# Changes to a minibinder against a POTRA domain-containing protein

The target is a POTRA domain-containing protein from Acidobacteriota.

Target sequence: MHSFRMARLLVLAIPFYAATQSDYVSIKHKFELIETERLKPGSRVTLSPQELNAYVREELPKTVPDGIREPKLELGSGSATGSALVDFVKLRKAQGKAPGWLMRQLLAGEHPVTVVARIQSSGGRATAEVQSVEISGMTIEGRMLDFLIQNYLLPYYPEAKIGQPFELSHRMDRLDIKPNQVAVYIK

Starting minibinder: MKKKKKKRREEAEAEIEPVFEAMKRFFKPSPNFPKNSLRGIIKGLFEVAVLLAQAVVLVLEAVLEEEE

Structure prediction before any mutation:
Amino acid sequence: MHSFRMARLLVLAIPFYAATQSDYVSIKHKFELIETERLKPGSRVTLSPQELNAYVREELPKTVPDGIREPKLELGSGSATGSALVDFVKLRKAQGKAPGWLMRQLLAGEHPVTVVARIQSSGGRATAEVQSVEISGMTIEGRMLDFLIQNYLLPYYPEAKIGQPFELSHRMDRLDIKPNQVAVYIK
Amino acid sequence: MKKKKKKRREEAEAEIEPVFEAMKRFFKPSPNFPKNSLRGIIKGLFEVAVLLAQAVVLVLEAVLEEEE
């Protein structure tokens, strides 16, 4: 009869958090392999969406401003989608500025923000383009988005390298992005 | 008419530039990995997301105030 009570205790003790920590440990190890540059030329390292989101969930909050929560990453064919909850009023105040009327009336509290980027790479170089930005259900894309990037982002933040080639670090040759994985190729 | 639109655009740009500089300081640099690494690219995606979203909001505020 003791075995029956032990079986019930084991069911109640199922560690549902173990998969998340396994994914985080896995991707940290894969980053270390790439970053120490000890993989042979031609090596291929794959990252799952689950691993990437374990990393994003654990590490990004350490480096982003207050007012940005629940960062998430989704993969598509040649694309990556980043999303988070953004408190625009909190961000504006953290910058030492009063929130404007739009922020106070329509954007108080947390609102979902989503950015879709297209990433192409080969020969140790990559380019990233912004395809769309969505703010609390309002989508900005196409010529309006291009206008905002060219006139209001790039003049003040050219380091973003949007639409311009940049060298990949750590001897990465290319990134092959698919809905269910990122494959990193080493040169 | 056109001179008034140009002045309001310049006022909007003056509001946005300090925001971008402040936001760049908020995204703390990591001495452990380069900007063009996997970690740096992931962080960069979210930096651009937040900066663009905030720029959109500030530009919309400036444009809508002109309609008075």

All complex structures here are computed, as are the binding effects judged from them; nothing is measured.

## 1. F20V

Phe20, in the binder's first helix, rests against the target's Tyr152, Leu153 and Tyr156. The valine mutant scores level with the starting design and is not kept. Val20 touches target Tyr156 and Tyr157 instead, while binder Ile16 also reaches Tyr156, so this patch seems not to require a ring at position 20.

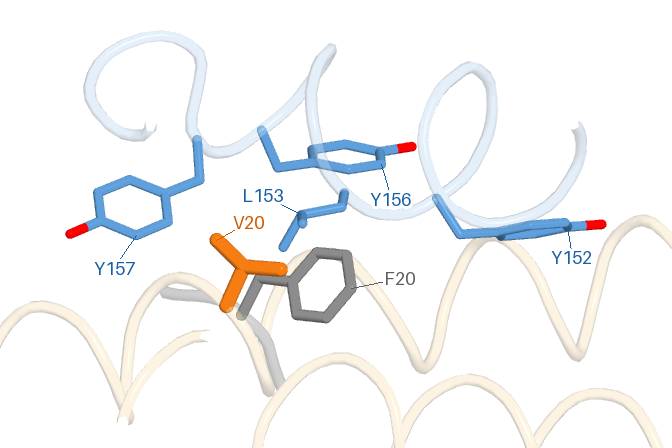
F20V beside target Tyr152, Leu153, Tyr156 and Tyr157, with the old side chain gray, the new one orange and target residues blue. These views use one predicted model apiece and draw its polar contacts as dashes; the description keeps to bonds found in a majority of the models.

## 2. A55I

Ala55, in the binder's second helix, has no consistent contact with the target. Isoleucine comes out ahead in the prediction, and this mutant becomes the best design so far. Ile55 lies against target Tyr152 and Leu153, while binder Phe20 trades Tyr152 for Tyr157. The larger hydrocarbon side chain probably covers nonpolar surface that alanine cannot reach.

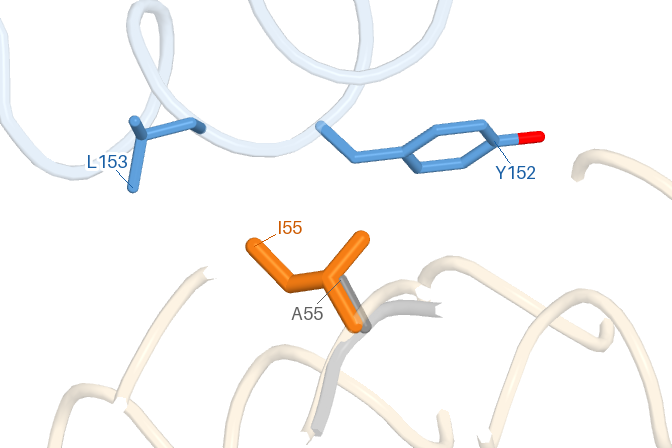
A55I with target Tyr152 and Leu153.

## 3. E17Y

Glu17, in the binder's first helix, leans on target Tyr156. Tyrosine makes no real difference to the prediction and is set aside. Although aromatic rings can stack, Tyr17 finds no lasting partner on the target.

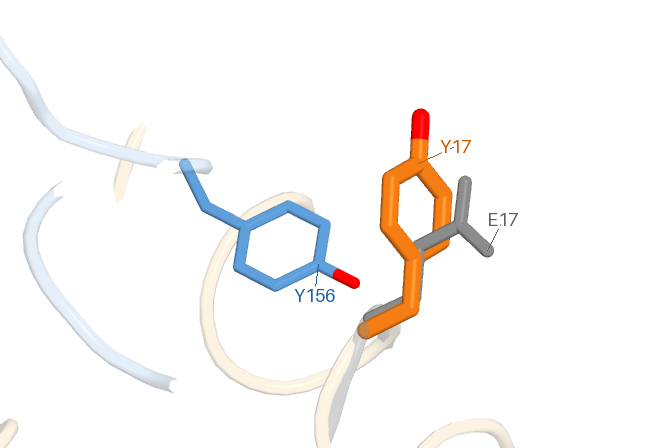
E17Y near target Tyr156.

## 4. S30N

Ser30 lies in the loop between the binder's helices, without a stable target contact. The asparagine mutant scores on a par with the best design so far and is not adopted. Asn30 also stays clear of the target, which likely explains the indifference.

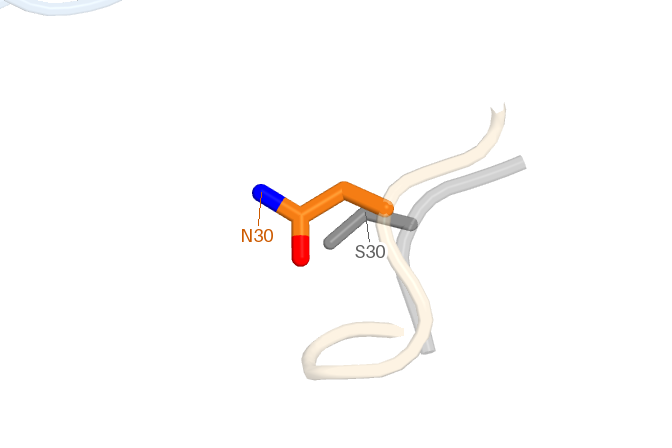
S30N, with no target residue close enough to show.

## 5. F33V + S37Y

In the binder's loop, Phe33 grazes target Glu35 and Tyr55, and Ser37 brushes target Ser169, His170 and Met172. Together the changes are expected to hurt, and both are dropped.

Val33 loses touch with the target. Tyr37 hydrogen-bonds to the backbone of target Phe31 and presses against Ile34, Glu35, His170 and Met172. Farther away, binder Leu58 leaves target Arg92 and Met103. The new local contacts may come at the expense of the fit elsewhere, but neither change can be blamed individually.

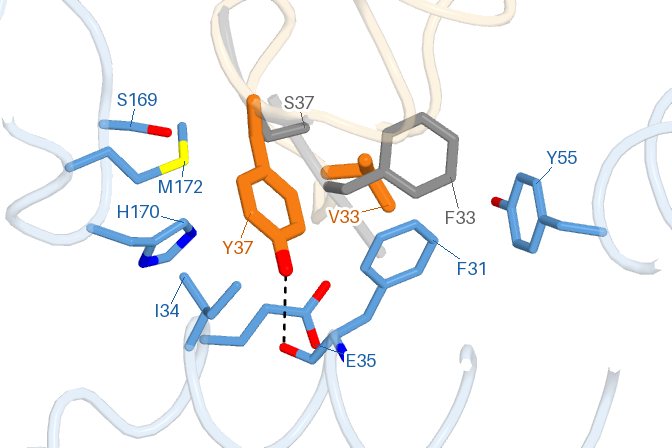
F33V + S37Y among target Phe31, Ile34, Glu35, Tyr55, Ser169, His170 and Met172.

## 6. A49M

Ala49, in the binder's second helix, sits against target Val115. With methinone's bulk in its place, the prediction is essentially unchanged, so alanine stays. Met49 retains Val115 and extends to target Ser83, Ala84 and Val113. There appears to be room for a flexible side chain here, but filling it brings no evident benefit.

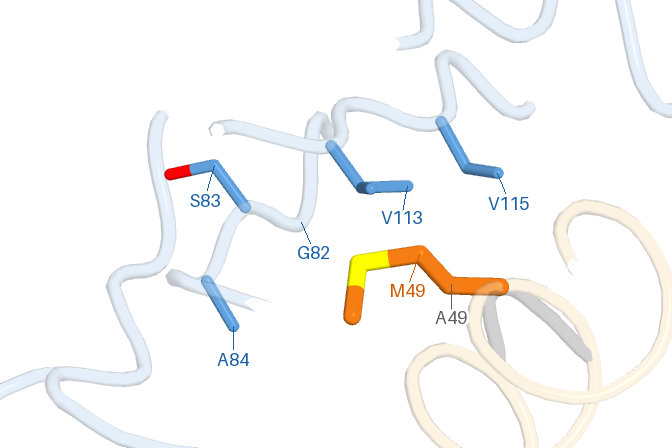
A49M with target Gly82, Ser83, Ala84, Val113 and Val115.

## 7. E13S + N36W

Glu13, in the binder's first helix, only skims target Tyr152 and Tyr156. In the binder's loop, Asn36 lies on target Phe166 and hydrogen-bonds to the backbone of Glu167 and Ser169. The double mutant ties with the best design so far and is not kept.

Ser13 still skims Tyr156. Trp36 keeps Phe166 and bonds to Glu167 and Ser169 through its own backbone. Such bonds need no particular side chain, which may explain the tolerance, though the two changes could also offset each other.

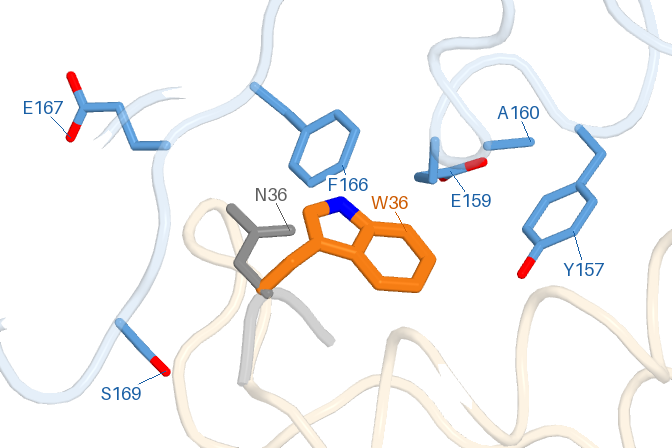
N36W with target Tyr157, Glu159, Ala160, Phe166, Glu167 and Ser169.

## 8. N36Y

This change replaces binder Asn36 alone, at its contact with target Phe166, Glu167 and Ser169. Tyrosine is expected neither to help nor to hurt, and asparagine remains. Tyr36 gives up the Glu167 bond but gains one to the backbone of target Glu159, along with packing against Lys161. The Phe166 contact and the backbone pairing with Ser169 survive, again suggesting that the main chain does much of the work.

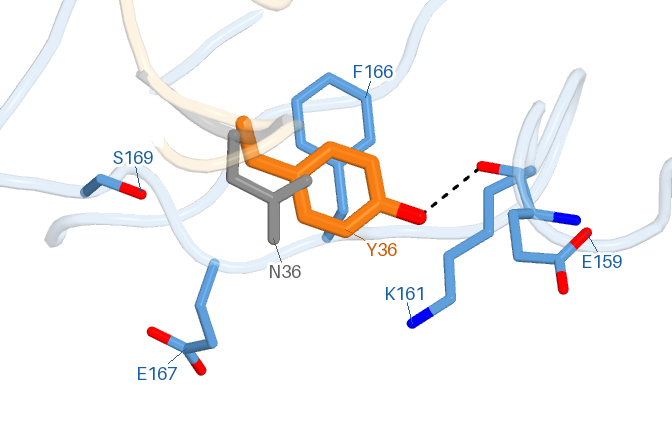
N36Y with target Glu159, Lys161, Phe166, Glu167 and Ser169.

## 9. R9K

Arg9, early in the binder's first helix, makes only glancing contact with target Tyr152. The lysine mutant scores about the same and is passed over. Lys9 is just as loosely engaged, now with target Asn151, so exchanging positive side chains at this edge probably matters little.

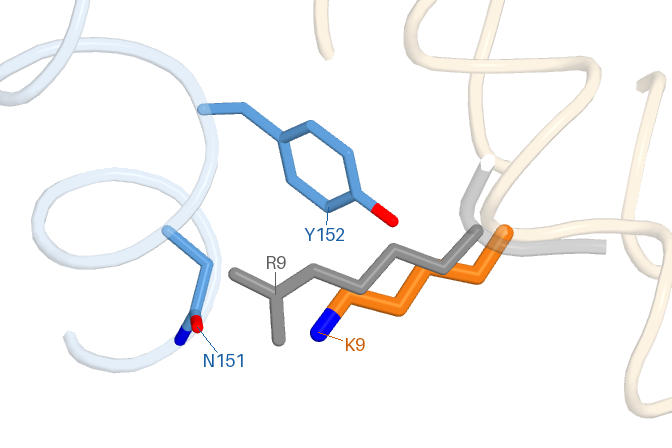
R9K near target Asn151 and Tyr152.

## 10. E17K

Binder Glu17, which rests on target Tyr156, here has its charge reversed. The mutant scores above the best design so far and takes its place.

Lys17 still lies on Tyr156. The binder's loop also adjusts, with Phe26 reaching target Thr63 and Val64, and Phe27 moving from Val64 to Tyr157. Since tyrosine at position 17 gave no gain, removing the acid seems insufficient. Lysine's long chain and positive charge may suit the aromatic ring, although the contacts do not establish this.

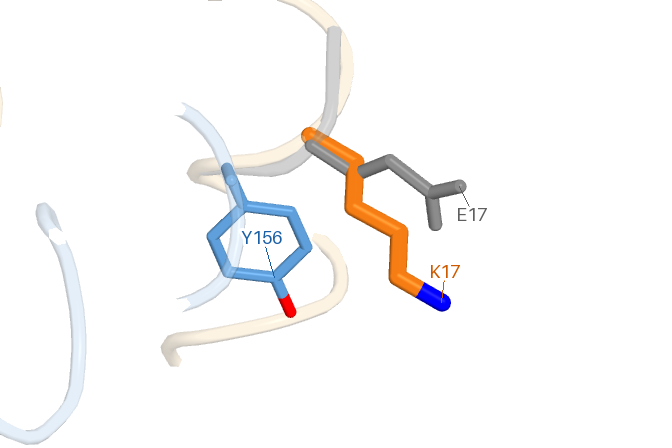
E17K beside target Tyr156.

## 11. S30N

With Lys17 in place, Ser30 in the binder's loop lightly touches target Thr63. This time asparagine comes out behind in the prediction, and serine is retained.

Asn30 has no lasting contact. Nearby, binder Asn32 loses its hydrogen bonds to target Tyr55 and Glu59, and binder Phe27 leaves Tyr157. The change was neutral earlier, so its effect probably depends on how the loop is seated.

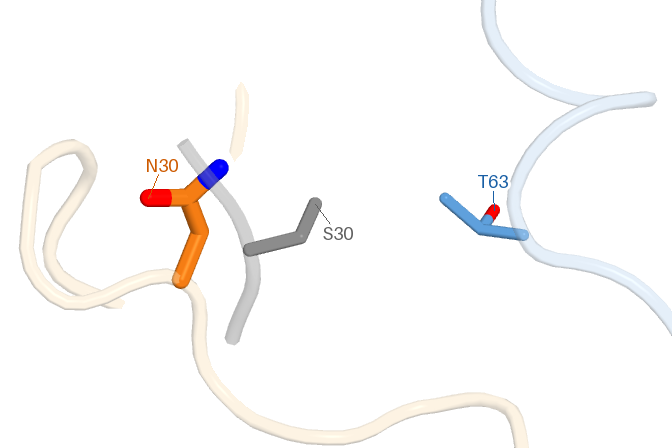
S30N near target Thr63.

## 12. V56I

Val56, in the binder's second helix, nestles against target Ile135 and Ile140. Isoleucine leaves the prediction where it was and is not carried forward. Ile56 adds target Val133 and Leu148, but binder Ile55 loses Leu148 and binder Leu52 loses Leu145. The extra carbon seems merely to redistribute the hydrophobic packing among neighbors.

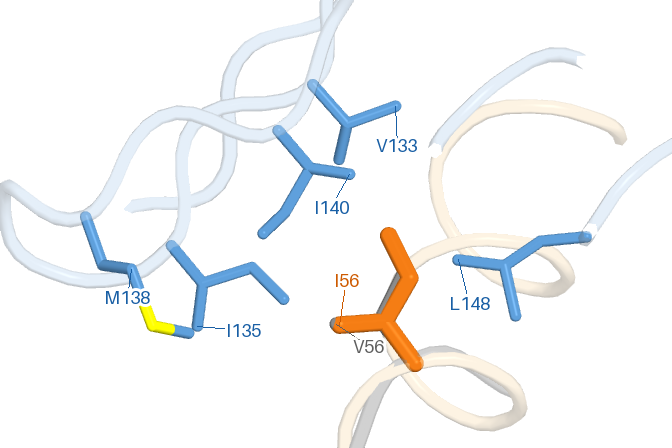
V56I among target Val133, Ile135, Met138, Ile140 and Leu148.

## 13. P18Q + E61F

Pro18, in the binder's first helix, touches target Lys97. Glu61, late in the second helix, lies against target Gly100 and Leu102 and hydrogen-bonds to the backbone of Leu102 and Met103. The pair scores below the best design so far and is discarded.

Gln18 has no regular partner, and Phe61 keeps only the Leu102 packing. A carboxylate can accept hydrogen bonds from backbone amides near the start of a helix, which a phenyl ring cannot replace. That is a plausible cost, but the proline change may contribute too.

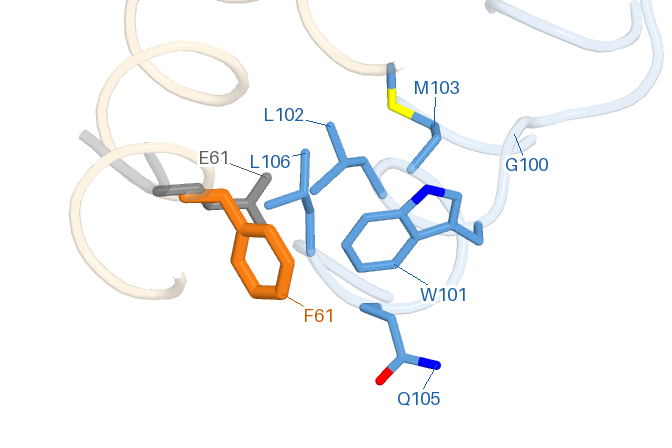
E61F with target Gly100, Trp101, Leu102, Met103, Gln105 and Leu106.

## 14. F27W

Phe27, in the binder's loop, currently rests on target Tyr157. The tryptophan mutant comes out even, so phenylalanine stays. Trp27 lies instead against target Val64, Pro65 and Ile68, while binder Phe26 loses Thr63 and Val64. The larger ring appears to exchange one set of contacts for another.

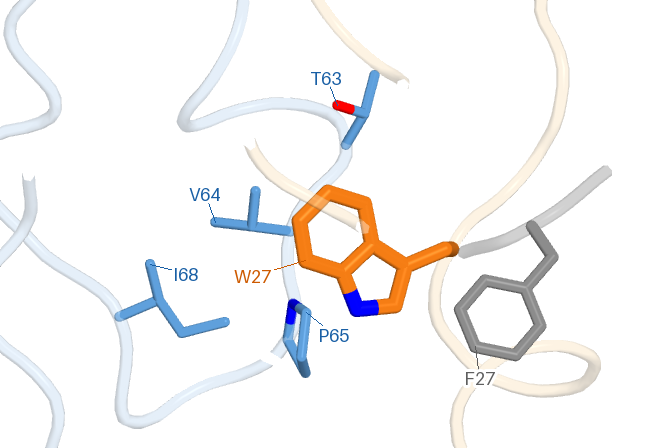
F27W with target Thr63, Val64, Pro65 and Ile68, the old binder laid onto the new pose.

## 15. S37T + K43F

Ser37, at the end of the binder's loop, brushes target Glu35, Ser169, His170 and Met172. Lys43, in the second helix, touches target Leu60. The combination is expected to help, and both changes enter the best design so far.

Thr37 sits against His170, and its backbone hydrogen-bonds to Ser169. Phe43 spreads across target Tyr55, Glu59, Leu60 and Thr63. Binder Phe27 also settles onto Val64 and Ile68 and pairs its backbone with that of Thr63. A broad ring plausibly covers this helical face better than lysine, but neither change is tested alone, so the credit cannot be divided.

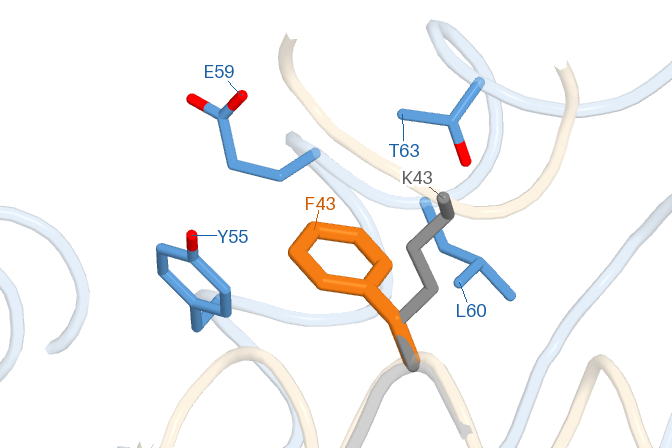
K43F with target Tyr55, Glu59, Leu60 and Thr63.

## 16. K28E

Lys28, in the binder's loop, has only a marginal contact with target Thr63. The glutamate mutant falls far behind in the prediction and is rejected.

Glu28 does not engage the target, and the preceding stretch loosens: binder Met23 loses Pro65, Phe26 loses Val64, and Phe27 loses its backbone bond to Thr63. Reversing the charge may unsettle the loop, though Lys28's own slight contact does not explain so large an effect.

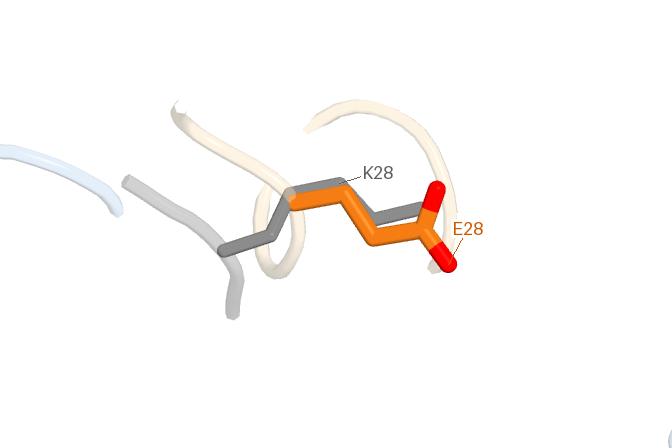
K28E, with no target residue near enough to show.

## 17. F33Y

Phe33, in the binder's loop, now has no persistent target contact. Adding a hydroxyl is expected to hurt greatly, so phenylalanine is retained.

Tyr33 gains a hydrogen bond to target Tyr55, but binder Met23 parts from Pro65, Phe26 leaves Thr63, and the Phe27 backbone bond to Thr63 disappears. Phe33 may help shape the loop, which would also fit the setback in the mutant containing Val33.

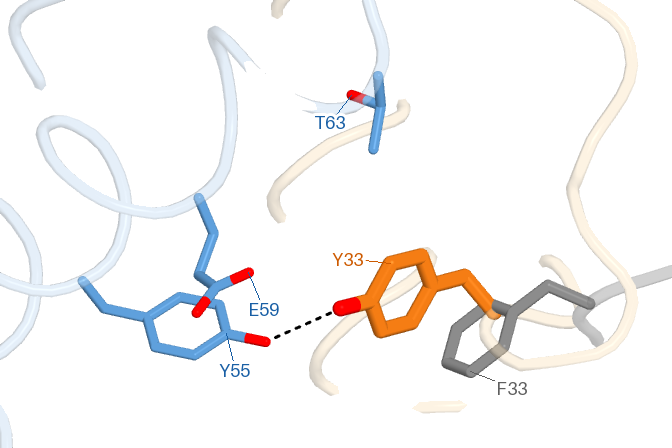
F33Y near target Tyr55, Glu59 and Thr63.

## The final design and what the target favors

The best design overall carries E17K + S37T + K43F + A55I. It scores far above the start, and its interface is predicted with confidence.

Final sequence: MKKKKKKRREEAEAEIKPVFEAMKRFFKPSPNFPKNTLRGIIFGLFEVAVLLAQIVVLVLEAVLEEEE

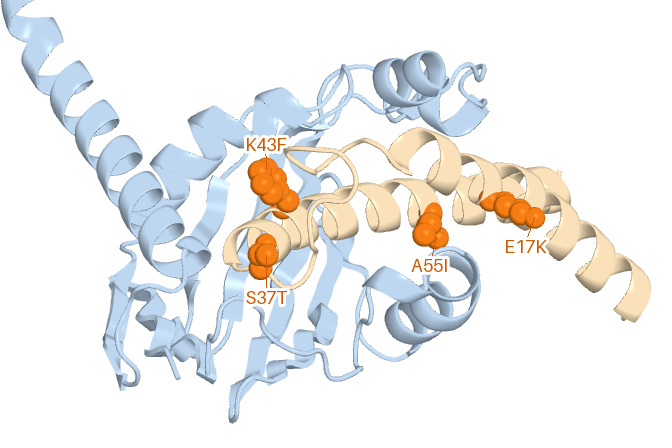
The final complex, with the target pale blue, the binder pale orange and side chains that differ from the start as orange spheres.

The predictions favor a largely hydrophobic second helix as the core of the interface. Binder Leu38 meets target Phe31, Met172 and Leu175, Phe46 meets Val56, Leu60 and Pro71, and Leu52, Ala53 and Val57 cover a surface that includes Phe88, Val133 and Ile149. These binder positions are never varied, so only their contacts argue for them. The same holds for the salt bridges from binder Glu15 to target Arg92 and from binder Arg39 to target Glu35.

The clearest preferences are a branched hydrophobic side chain at binder position 55, against target Tyr152 and Leu153, and lysine at 17, against Tyr156. Phenylalanine at 43 and threonine at 37 are favored as a pair. An acceptor such as glutamate at 61 appears to suit the target backbone around Leu102, on less direct evidence. The larger side chains tried at 27, 36, 49 and 56 bring no predicted gain.

The predictions also favor keeping the binder's loop seated against target Thr63 through Ile68, with Lys28, Ser30 and Phe33 intact. They argue most strongly against glutamate at 28 and tyrosine at 33, even though the original residues there hardly touch the target.